# Engineering an antibody against ribosomal protein bL25

The target is bL25, a protein of the large ribosomal subunit, from Actinobacillus pleuropneumoniae serotype 3. The site spans several β-strands, their adjoining loops and a short stretch of helix.

Target sequence: MSFKFEAEVRSAQGKGASRRLRHNGQVPAIIYGGNAEPVSIILDHDKVNNAQAHDAFYNEVLTIVVAGKEEQVKVQAIQRHPTKPKLVHLDFKRA

The binder is an antibody Fv, with residues numbered sequentially along each chain.

Starting design: VH: QVQLVQSGAEVKKPGASVKVSCKASGYTDDVTFINWVRQAPRQGLEWMGMIAEELDDTRYAQKFKDRVTMTRDTSTSTVYMELSSLRSEDTAVYYCARSTSNLLSSDNLKYWGQGTLVTVSS VL: DIVMTQTPLSLSVTPGQPASISCRSSESLVRYGEYNLLYWYLHKPGQPPQLLIYLASNRASGVPDRFSGSGSGTDFTLKISRVEAEDVGVYYCMQRLLFPYTFGGGTKVEIK

Predicted structure:
């Protein structure tokens, strides 16, 4: 199973920005590692949430497309909502 | 708002180590990193490395990798840079500077500590 | 490592006259198709570096509008439309595309 996600570079900042992203069906994430600059991104929540239900999501290298550029990453951490089936934040490390 | 406060000046002998602290304050919603940049007398700015404040991500410039160690204490929001086997060429002002993972942020590498003079002399 | 080359090494300017500083990188600094990861700093004696321009062309908060940045890819320019006494110091460009982050060699700006 091959996972590929479209992402945007995060522009929103300040108090409540992450909460507003989640209300709009998005989830914040970070790509870090390798020799390139870490980057905060925005993903479609439902696409990532559906994908993370598969073991392959955690075990395989994923592709995240950021403004047309492919990033090869692995999931390092997921922050989940304590009571709802929603993702709060994801950490991706460059493979 | 964002403030970085560094430990005071140090005088060391060749062969010793120095450990400089950088305490960060101020709220941010972004993932943050503390960068260390130095300037020796009559020299330019030189990046030494960085450590993530809340991720397991530490990077050293190749020039320093065998002599520098960066650590953090999340309970005090403090980062440390330790440089060992000091030489006279390590005499410099050492700055910490905060970066964020938000590439578009105007706050990225905007806030710097006041600088710490380290003097290495016989 | 990405090499950053600044010209000129020093610049002596009559007050009120323009100044222009060039920065060339050994590799393109473009990330994600459009973001130039190039920063400009002013370093005055006894102070930490002051961020002037981020992402090649955006003025940092509190920086006077006489400062402007331009360029893309490998060629970047910092312009000061009318140099004032407070603008004296050493100007550095810096790239953050790849580790290690690297600075240009600096351009010292003085008043005639």
């Amino acid at each position: 199973m091959s996972f590929k996600f479209e992402a945007e570079v995060r522009s929103a900042q300040g108090k409540g920005a992450s909460r507003r992203l989640r209300h709009n069906g998005q989830v914040p994430a970070i790509i870090y590692g390798g020799n390139a600059e870490p980057v905060s991104i925005i993903l479609d929540h439902d696409k990532v949430n559906n994908a993370q239900a598969h073991d392959a999501f955690y075990n395989e290298v994923l592709t995240i497309v950021v403004a047309g550029k492919e990033e090869q990453v692995k999931v390092q951490a997921i922050q989940r909502h304590p009571t709802k089936p929603k993702l709060v934040h994801l950490d991706f490390k460059r493979a | 708002q964002v403030q970085l406060v560094q430990s005071g000046a140090e005088v060391k002998k060749p062969g010793a180590s120095v450990k400089v602290s950088c305490k960060a304050s101020g709220y941010t919603d972004d993932v943050t990193f503390i960068n260390w940049v130095r300037q020796a007398p009559r020299q330019g700015l030189e990046w030494m490395g960085m450590i993530a404040e809340e991720l397991d991500d530490t990077r050293y410039a190749q020039k320093f990798k065998d002599r520098v160690t960066m650590t953090r204490d999340t309970s005090t929001s403090t980062v440390y840079m330790e440089l060992s086997s000091l030489r006279s060429e390590d005499t410099a002002v050492y700055y910490c500077a905060r970066s964020t993972s938000n590439l578009l942020s105007s706050d990225n590498l905007k806030y710097w500590g006041q600088g710490t003079l380290v003097t290495v002399s016989s | 490592d990405i090499v950053m080359t600044q010209t000129p090494l020093s610049l002596s300017v009559t007050p009120g006259q323009p100044a222009s500083i060039s920065c060339r990188s050994s590799e393109s600094l473009v990330r994600y198709g459009e973001y130039n990861l190039l920063y400009w700093y002013l370093h005055k004696p006894g102070q930490p570096p002051q961020l002037l321009i981020y992402l090649a062309s955006n003025r940092a908060s509190g920086v006077p509008d006489r400062f402007s940045g331009s360029g893309s890819g490998t060629d970047f320019t910092l312009k000061i439309s009318r140099v004032e006494a407070e603008d004296v110091g050493v100007y550095y460009c810096m790239q953050r595309l790849l580790f290690p982050y690297t600075f240009g060699g600096g351009t010292k700006v003085e008043i005639k």

All structures and binding changes described here are computed, not measured.

In the starting model, the first heavy-chain loop meets target R10 and S18, while the third pairs its backbone with target S40. The third light-chain loop runs along target N35 to P38. Each trial makes one or more replacements in the reference, the best design so far, and is compared with it.

## Trial 1: light-chain R96Y

With light-chain R96Y, the predicted association with the target deteriorates. Arginine, in the third light-chain loop, forms a salt bridge with target E37. Tyrosine rests against that glutamate but cannot balance its charge, and the hydrogen bond from light-chain Y101 to target E37 also disappears. Packing appears to be a poor substitute for these polar interactions. The starting design remains the reference.

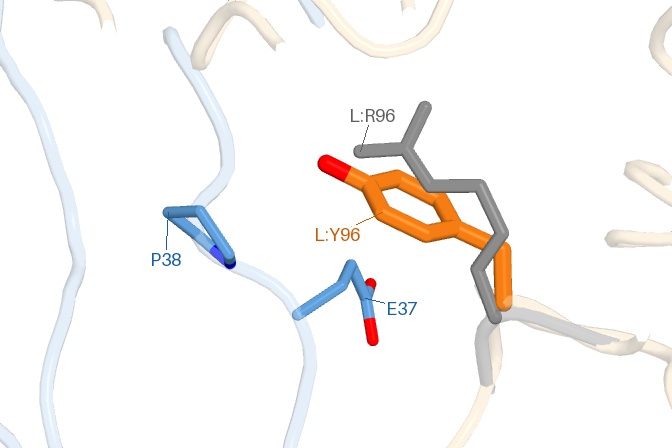
Light-chain R96Y near target E37 and P38, with the old side chain gray, the new one orange and target residues blue. Only one of the repeated predictions is pictured each time, with dashes for its possible hydrogen bonds; the text counts only contacts that most of the models share.

## Trial 2: heavy-chain L55I/S101A

Consider heavy-chain L55I/S101A. Relative to the reference, modelled affinity is slightly raised. Isoleucine, in the second loop, packs against target Y32 just as leucine does. In the third loop, alanine gives up some hydrogen bonding to target S40 but keeps the backbone pairing, and its packing extends from target I30 to P38 and V39. Heavy-chain D30 also gains a salt bridge with target R10.

A methyl group plausibly suits this nonpolar patch, although neither replacement is tested alone. Both are carried forward.

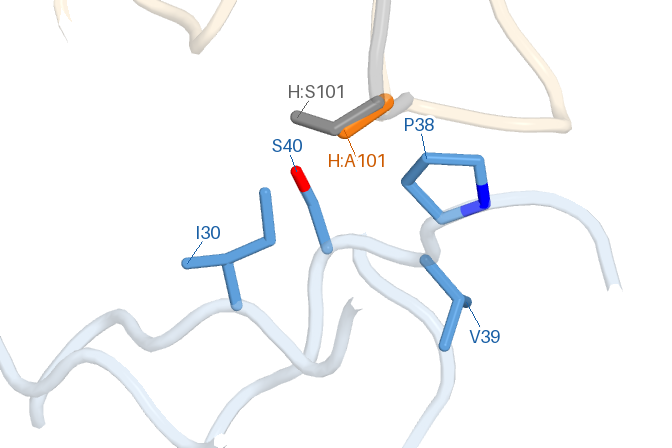
Heavy-chain S101A among target I30, P38, V39 and S40.

## Trial 3: light-chain R96L

The expected effect of light-chain R96L on affinity is detrimental. Arginine both packs against target E37 and pairs with its charge, whereas the shorter, neutral leucine hardly reaches it. Light-chain R31 picks up a salt bridge to that glutamate, but heavy-chain L103 loses its packing against target E37 and V39. Together with the tyrosine result, this suggests that a positive charge is useful at light-chain position 96 itself. Arginine stays.

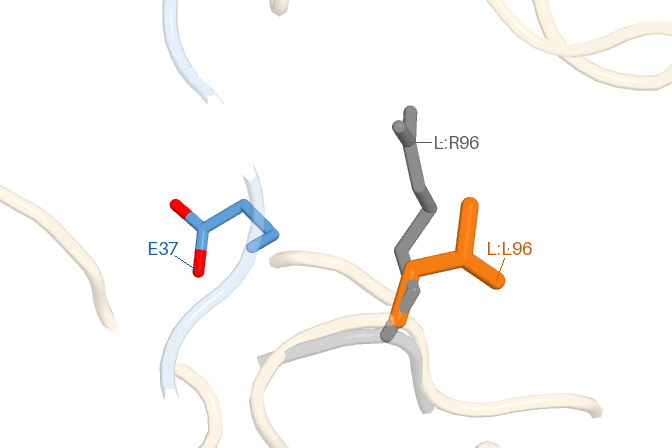
Light-chain R96L beside target E37.

## Trial 4: light-chain L97V

For the binder carrying light-chain L97V, computed association is slightly favored over the reference. Leucine and valine make the same backbone-to-backbone hydrogen bond with target E37, so the local contacts do not explain the gain. Elsewhere, light-chain R31 no longer sits near the like charge of target R94, which may help. Valine enters the reference.

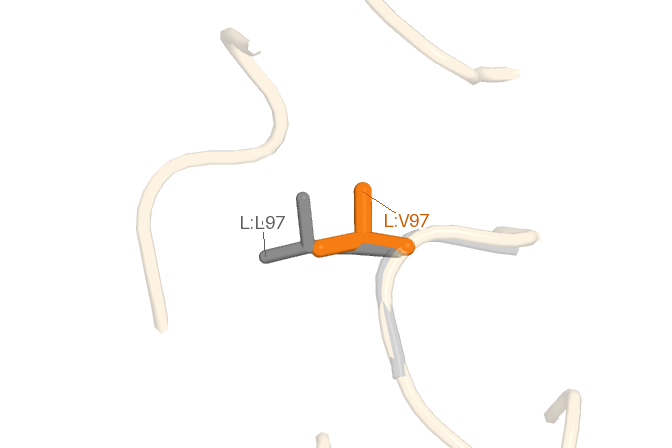
Light-chain L97V, with no target residue near enough to be drawn.

## Trial 5: heavy-chain N102S and light-chain R96L

For heavy-chain N102S with light-chain R96L, predicted binding is much lower. Asparagine, in the third heavy-chain loop, lies against target R10 and hydrogen-bonds to target S40 and the A12 backbone. Serine trades these contacts for a hydrogen bond to target Q13. Leucine again removes the salt bridge to target E37.

The drop exceeds that for light-chain R96L alone, hinting that the asparagine contributes, though the reference has changed in between. Neither replacement is kept.

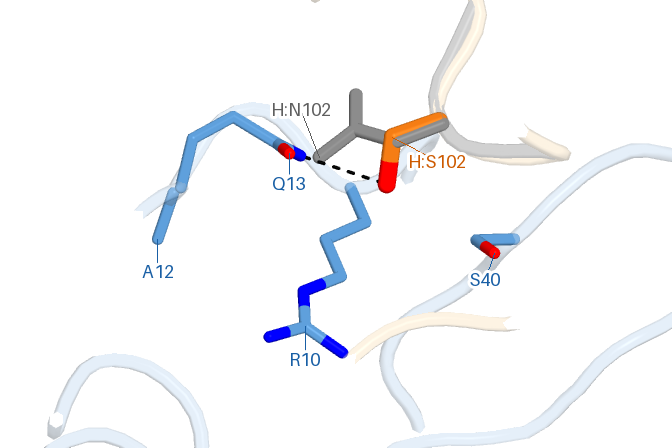
Heavy-chain N102S with target R10, A12, Q13 and S40.

## Trial 6: heavy-chain A101R/N102S/L104F

With heavy-chain A101R/N102S/L104F, the modelled association deteriorates sharply. In the reference, these third-loop residues reach from target I30 and P38 to V9 and S11. The variant cannot be placed reliably on the target, so its contacts are unknown. Bulkier side chains may crowd a closely fitted loop, but no single replacement can be blamed. The reference is unchanged.

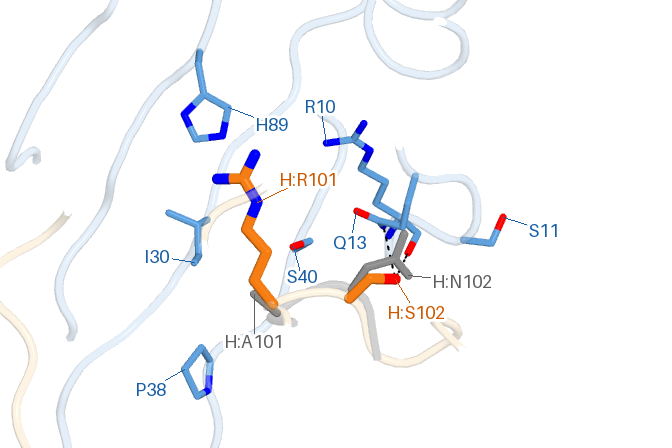
Heavy-chain A101R/N102S near target R10, Q13, I30, P38 and S40.

## Trial 7: heavy-chain L104D

Consider heavy-chain L104D. Predicted affinity is lowered relative to the reference. Leucine covers target V9 and S11. Aspartate leaves V9 and hydrogen-bonds to target S11 and the A12 backbone. Farther away, heavy-chain D29 loses its bonds to target R10 and S18.

A carboxylate is costly to remove from water, and its new hydrogen bonds probably fail to repay that cost and the lost contacts. Leucine is retained.

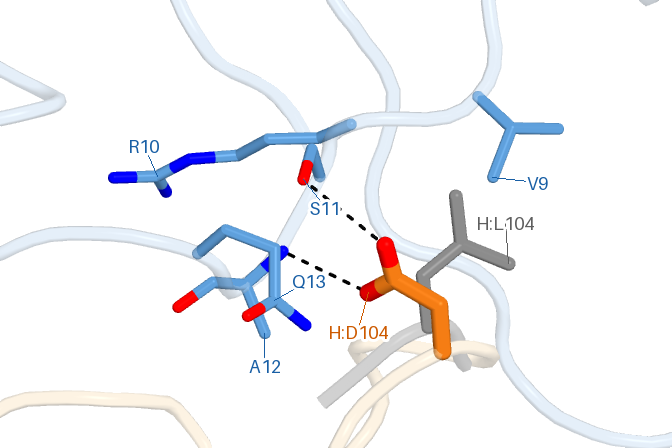
Heavy-chain L104D alongside target residues V9 through Q13.

## Trial 8: heavy-chain A101R and light-chain V97L

The computed effect of heavy-chain A101R with light-chain V97L on affinity is strongly detrimental. In the reference, the alanine pairs its backbone with target S40 and the valine with target E37. The variant yields no trustworthy bound arrangement.

Leucine and valine differ only slightly in trial 4, so arginine is the likelier cause. It probably cannot fit where alanine meets target I30, P38 and V39, which would also be consistent with trial 6. Both replacements are dropped.

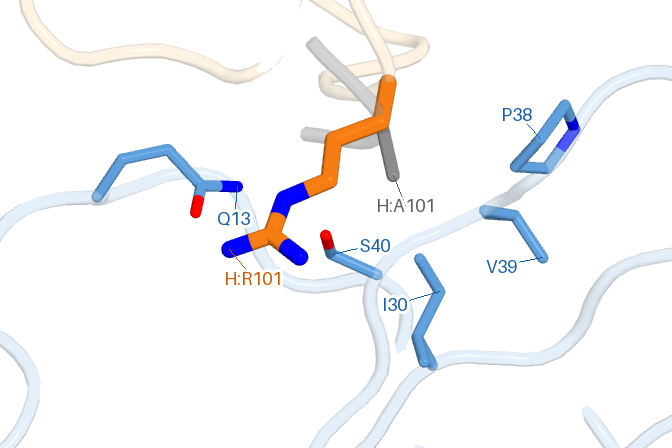
Heavy-chain A101R with target Q13, I30, P38, V39 and S40.

## Trial 9: heavy-chain D29S

For the binder carrying heavy-chain D29S, predicted association is disfavored relative to the reference. This first-loop aspartate forms a salt bridge with target R10 and hydrogen-bonds to the side chain and backbone of target S18, in the helix. Serine bonds only to the backbone of target G14, and neighboring heavy-chain D30 loses its own bridge to R10. The carboxylate seems to link these parts of the site in a way a hydroxyl cannot. Aspartate stays.

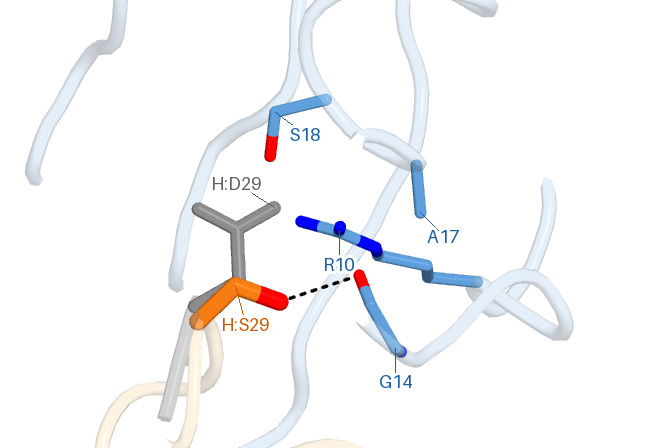
Heavy-chain D29S near target R10, G14, A17 and S18.

## Trial 10: heavy-chain F33M/L104Q and light-chain L98Q

For heavy-chain F33M/L104Q with light-chain L98Q, modelled binding is lower. Methionine preserves phenylalanine's contact with target P38. Heavy-chain Q104 keeps target S11 but loses V9, while light-chain Q98 leaves target A36 and only grazes N35. Exchanging leucines for polar amides may sacrifice useful hydrophobic packing, but the individual effects cannot be separated. None is carried forward.

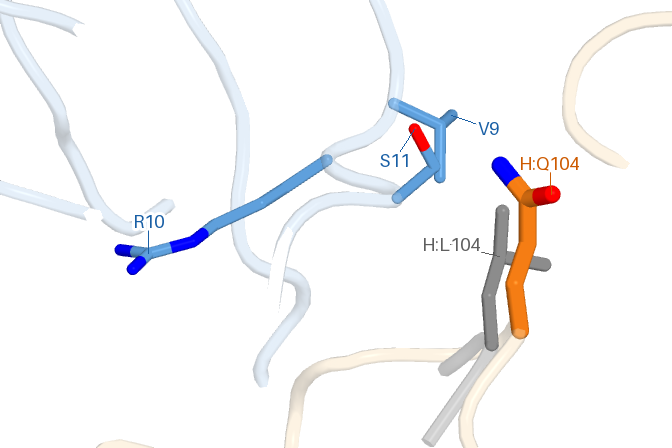
Heavy-chain L104Q beside target V9, R10 and S11.

## Trial 11: heavy-chain R59Q and light-chain Y35N

With heavy-chain R59Q and light-chain Y35N, the predicted association seems to hold. Glutamine, in the second heavy-chain loop, keeps arginine's hydrogen bond to the target G34 backbone but not its packing against G33. Asparagine, in the first light-chain loop, loses tyrosine's contact with target V9. These contacts may be dispensable, or new ones, such as heavy-chain Y27 with target G14, may compensate. The reference stands.

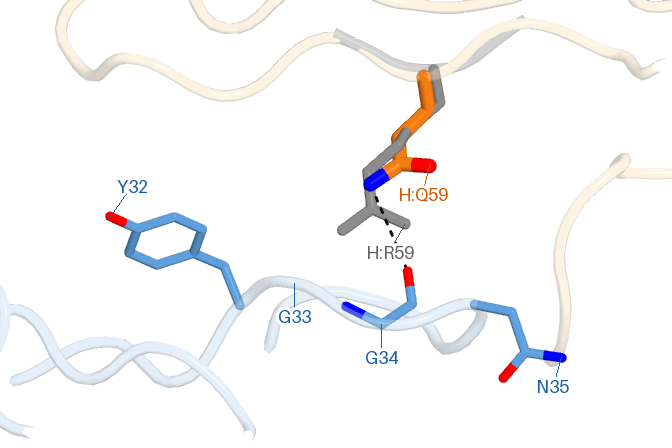
Heavy-chain R59Q next to target Y32, G33, G34 and N35.

## Trial 12: heavy-chain D29S/S106E and light-chain V97L

Consider heavy-chain D29S/S106E with light-chain V97L. Expected affinity is greatly lowered. Heavy-chain S29 again forfeits the bonds to target R10 and S18, resting on G14 instead. Heavy-chain S106 only brushes target Q13, and glutamate there finds no lasting partner. Light-chain L97 here lacks the backbone bond to target E37.

Heavy-chain D29S is unfavorable alone, and light-chain V97L undoes a slight gain, so the penalties may accumulate. The glutamate's share is unknown. All are discarded.

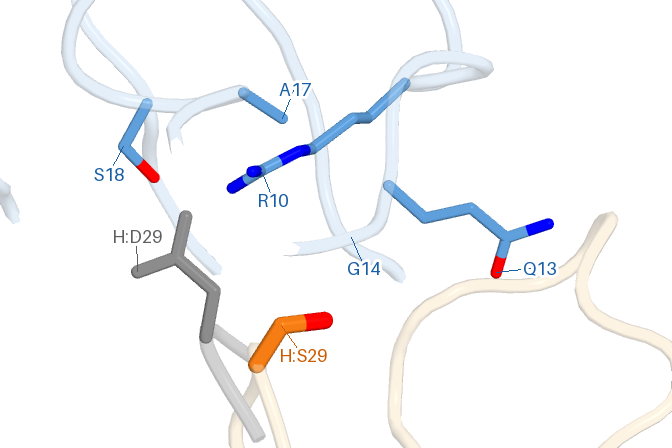
Heavy-chain D29S with target R10, Q13, G14, A17 and S18.

## Trial 13: heavy-chain F33Y and light-chain R31M/R96K

The predicted effect of heavy-chain F33Y with light-chain R31M/R96K on affinity is beneficial. Tyrosine maintains the aromatic contact with target P38. Light-chain R31, in the first loop, has no stable target partner in the reference, whereas methionine lies against target E37 and V39. Lysine preserves the salt bridge to target E37 and also packs against it.

A reasonable reading is that the design adds nonpolar contact while conserving the charge pair, though the credit belongs to the set. All three replacements enter the reference.

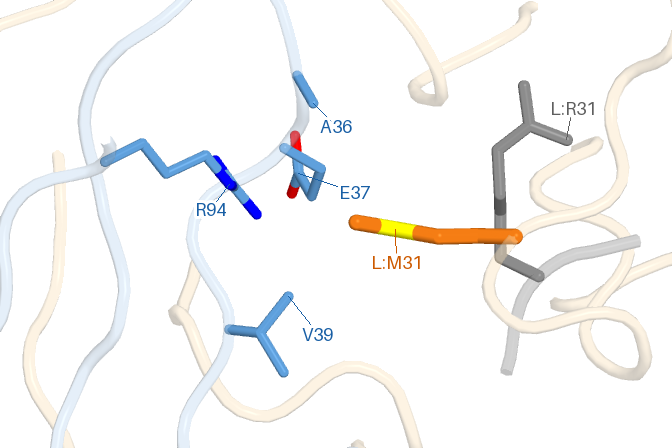
Light-chain R31M near target A36, E37, V39 and R94.

## Trial 14: heavy-chain D30W

For the binder carrying heavy-chain D30W, computed association is disfavored relative to the reference. Aspartate forms a salt bridge with target R10. Tryptophan spreads over target R10, S18, P28 and H89, and hydrogen-bonds to H89. However, heavy-chain D29 also loses its bridge to target R10, and light-chain V97 its backbone bond to target E37. The broader contact apparently does not make up for what it disturbs. Aspartate is retained.

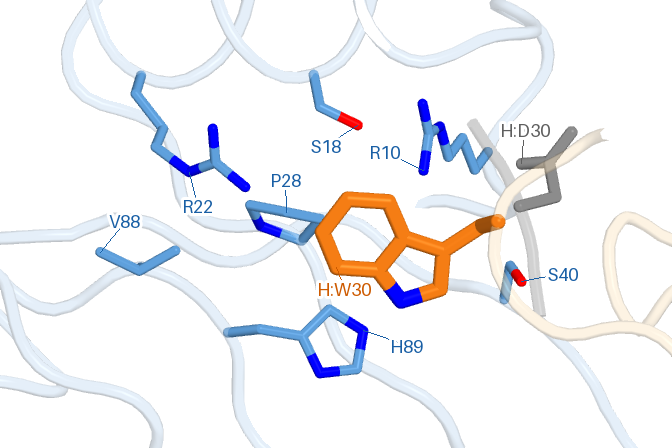
Heavy-chain D30W among target residues including R10, S18, P28 and H89.

## Trial 15: heavy-chain I55R and light-chain V97H/Y101H

For heavy-chain I55R with light-chain V97H/Y101H, predicted binding is about steady. Arginine exchanges packing against target Y32 for a salt bridge with target D91. The histidines preserve the hydrogen bonds to target E37, through the backbone at light-chain position 97 and the side chain at 101. Meanwhile, heavy-chain D30 loses its bridge to target R10 and heavy-chain L104 leaves target V9, so gains and losses may cancel. The reference is unchanged.

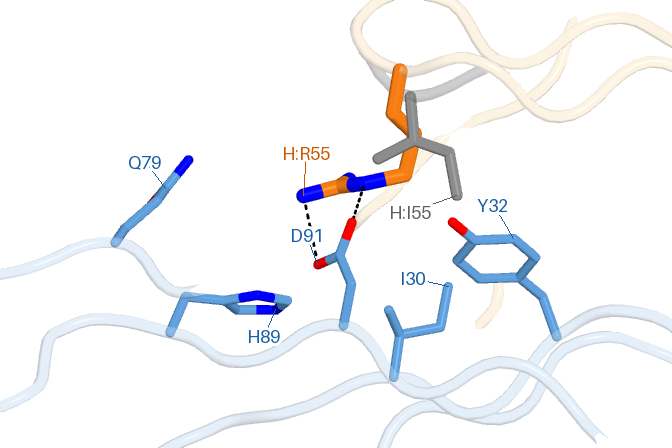
Heavy-chain I55R with target I30, Y32, Q79, H89 and D91.

## Heavy-chain F33Y/L55I/S101A and light-chain R31M/R96K/L97V

The best design overall combines the replacements from trials 2, 4 and 13. It is predicted to bind far better than the starting design, and its interface is modelled with confidence.

Final design: VH: QVQLVQSGAEVKKPGASVKVSCKASGYTDDVTYINWVRQAPRQGLEWMGMIAEEIDDTRYAQKFKDRVTMTRDTSTSTVYMELSSLRSEDTAVYYCARSTANLLSSDNLKYWGQGTLVTVSS VL: DIVMTQTPLSLSVTPGQPASISCRSSESLVMYGEYNLLYWYLHKPGQPPQLLIYLASNRASGVPDRFSGSGSGTDFTLKISRVEAEDVGVYYCMQKVLFPYTFGGGTKVEIK

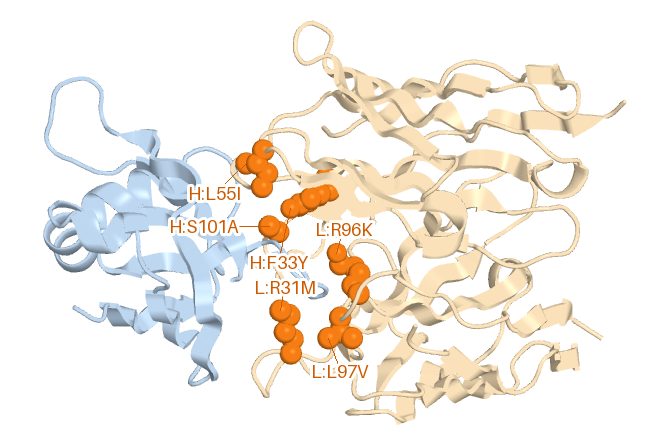
The whole final complex, with the target pale blue, the binder pale orange and side chains that differ from the start as orange spheres.

## What bL25 wants from a binder

The predictions favor complementary charges at target E37 and R10. Target E37 is best met by lysine or arginine at light-chain position 96, supported by a hydrogen-bonding side chain at 101 and the backbone at 97. Target R10 favors aspartates at heavy-chain positions 29 and 30, with the former also bonding to target S18.

Across the rest of the site, they favor close, mostly nonpolar packing. In the heavy chain, this means a small residue at 101 against target I30 and P38, leucines at 103 and 104 over target V9, and an aromatic ring at 33 against target P38. Heavy-chain N102 adds a hydrogen bond to the target backbone. Light-chain M31 and Y32 cover target V39. Several of these preferences rest on grouped replacements or on contacts alone and are therefore less certain.

The predictions argue against neutral residues at light-chain position 96, removal of either heavy-chain aspartate, a polar residue at heavy-chain 104 and, probably, a bulky one at heavy-chain 101. They favor new contacts that leave the existing charge pairs and backbone pairing intact.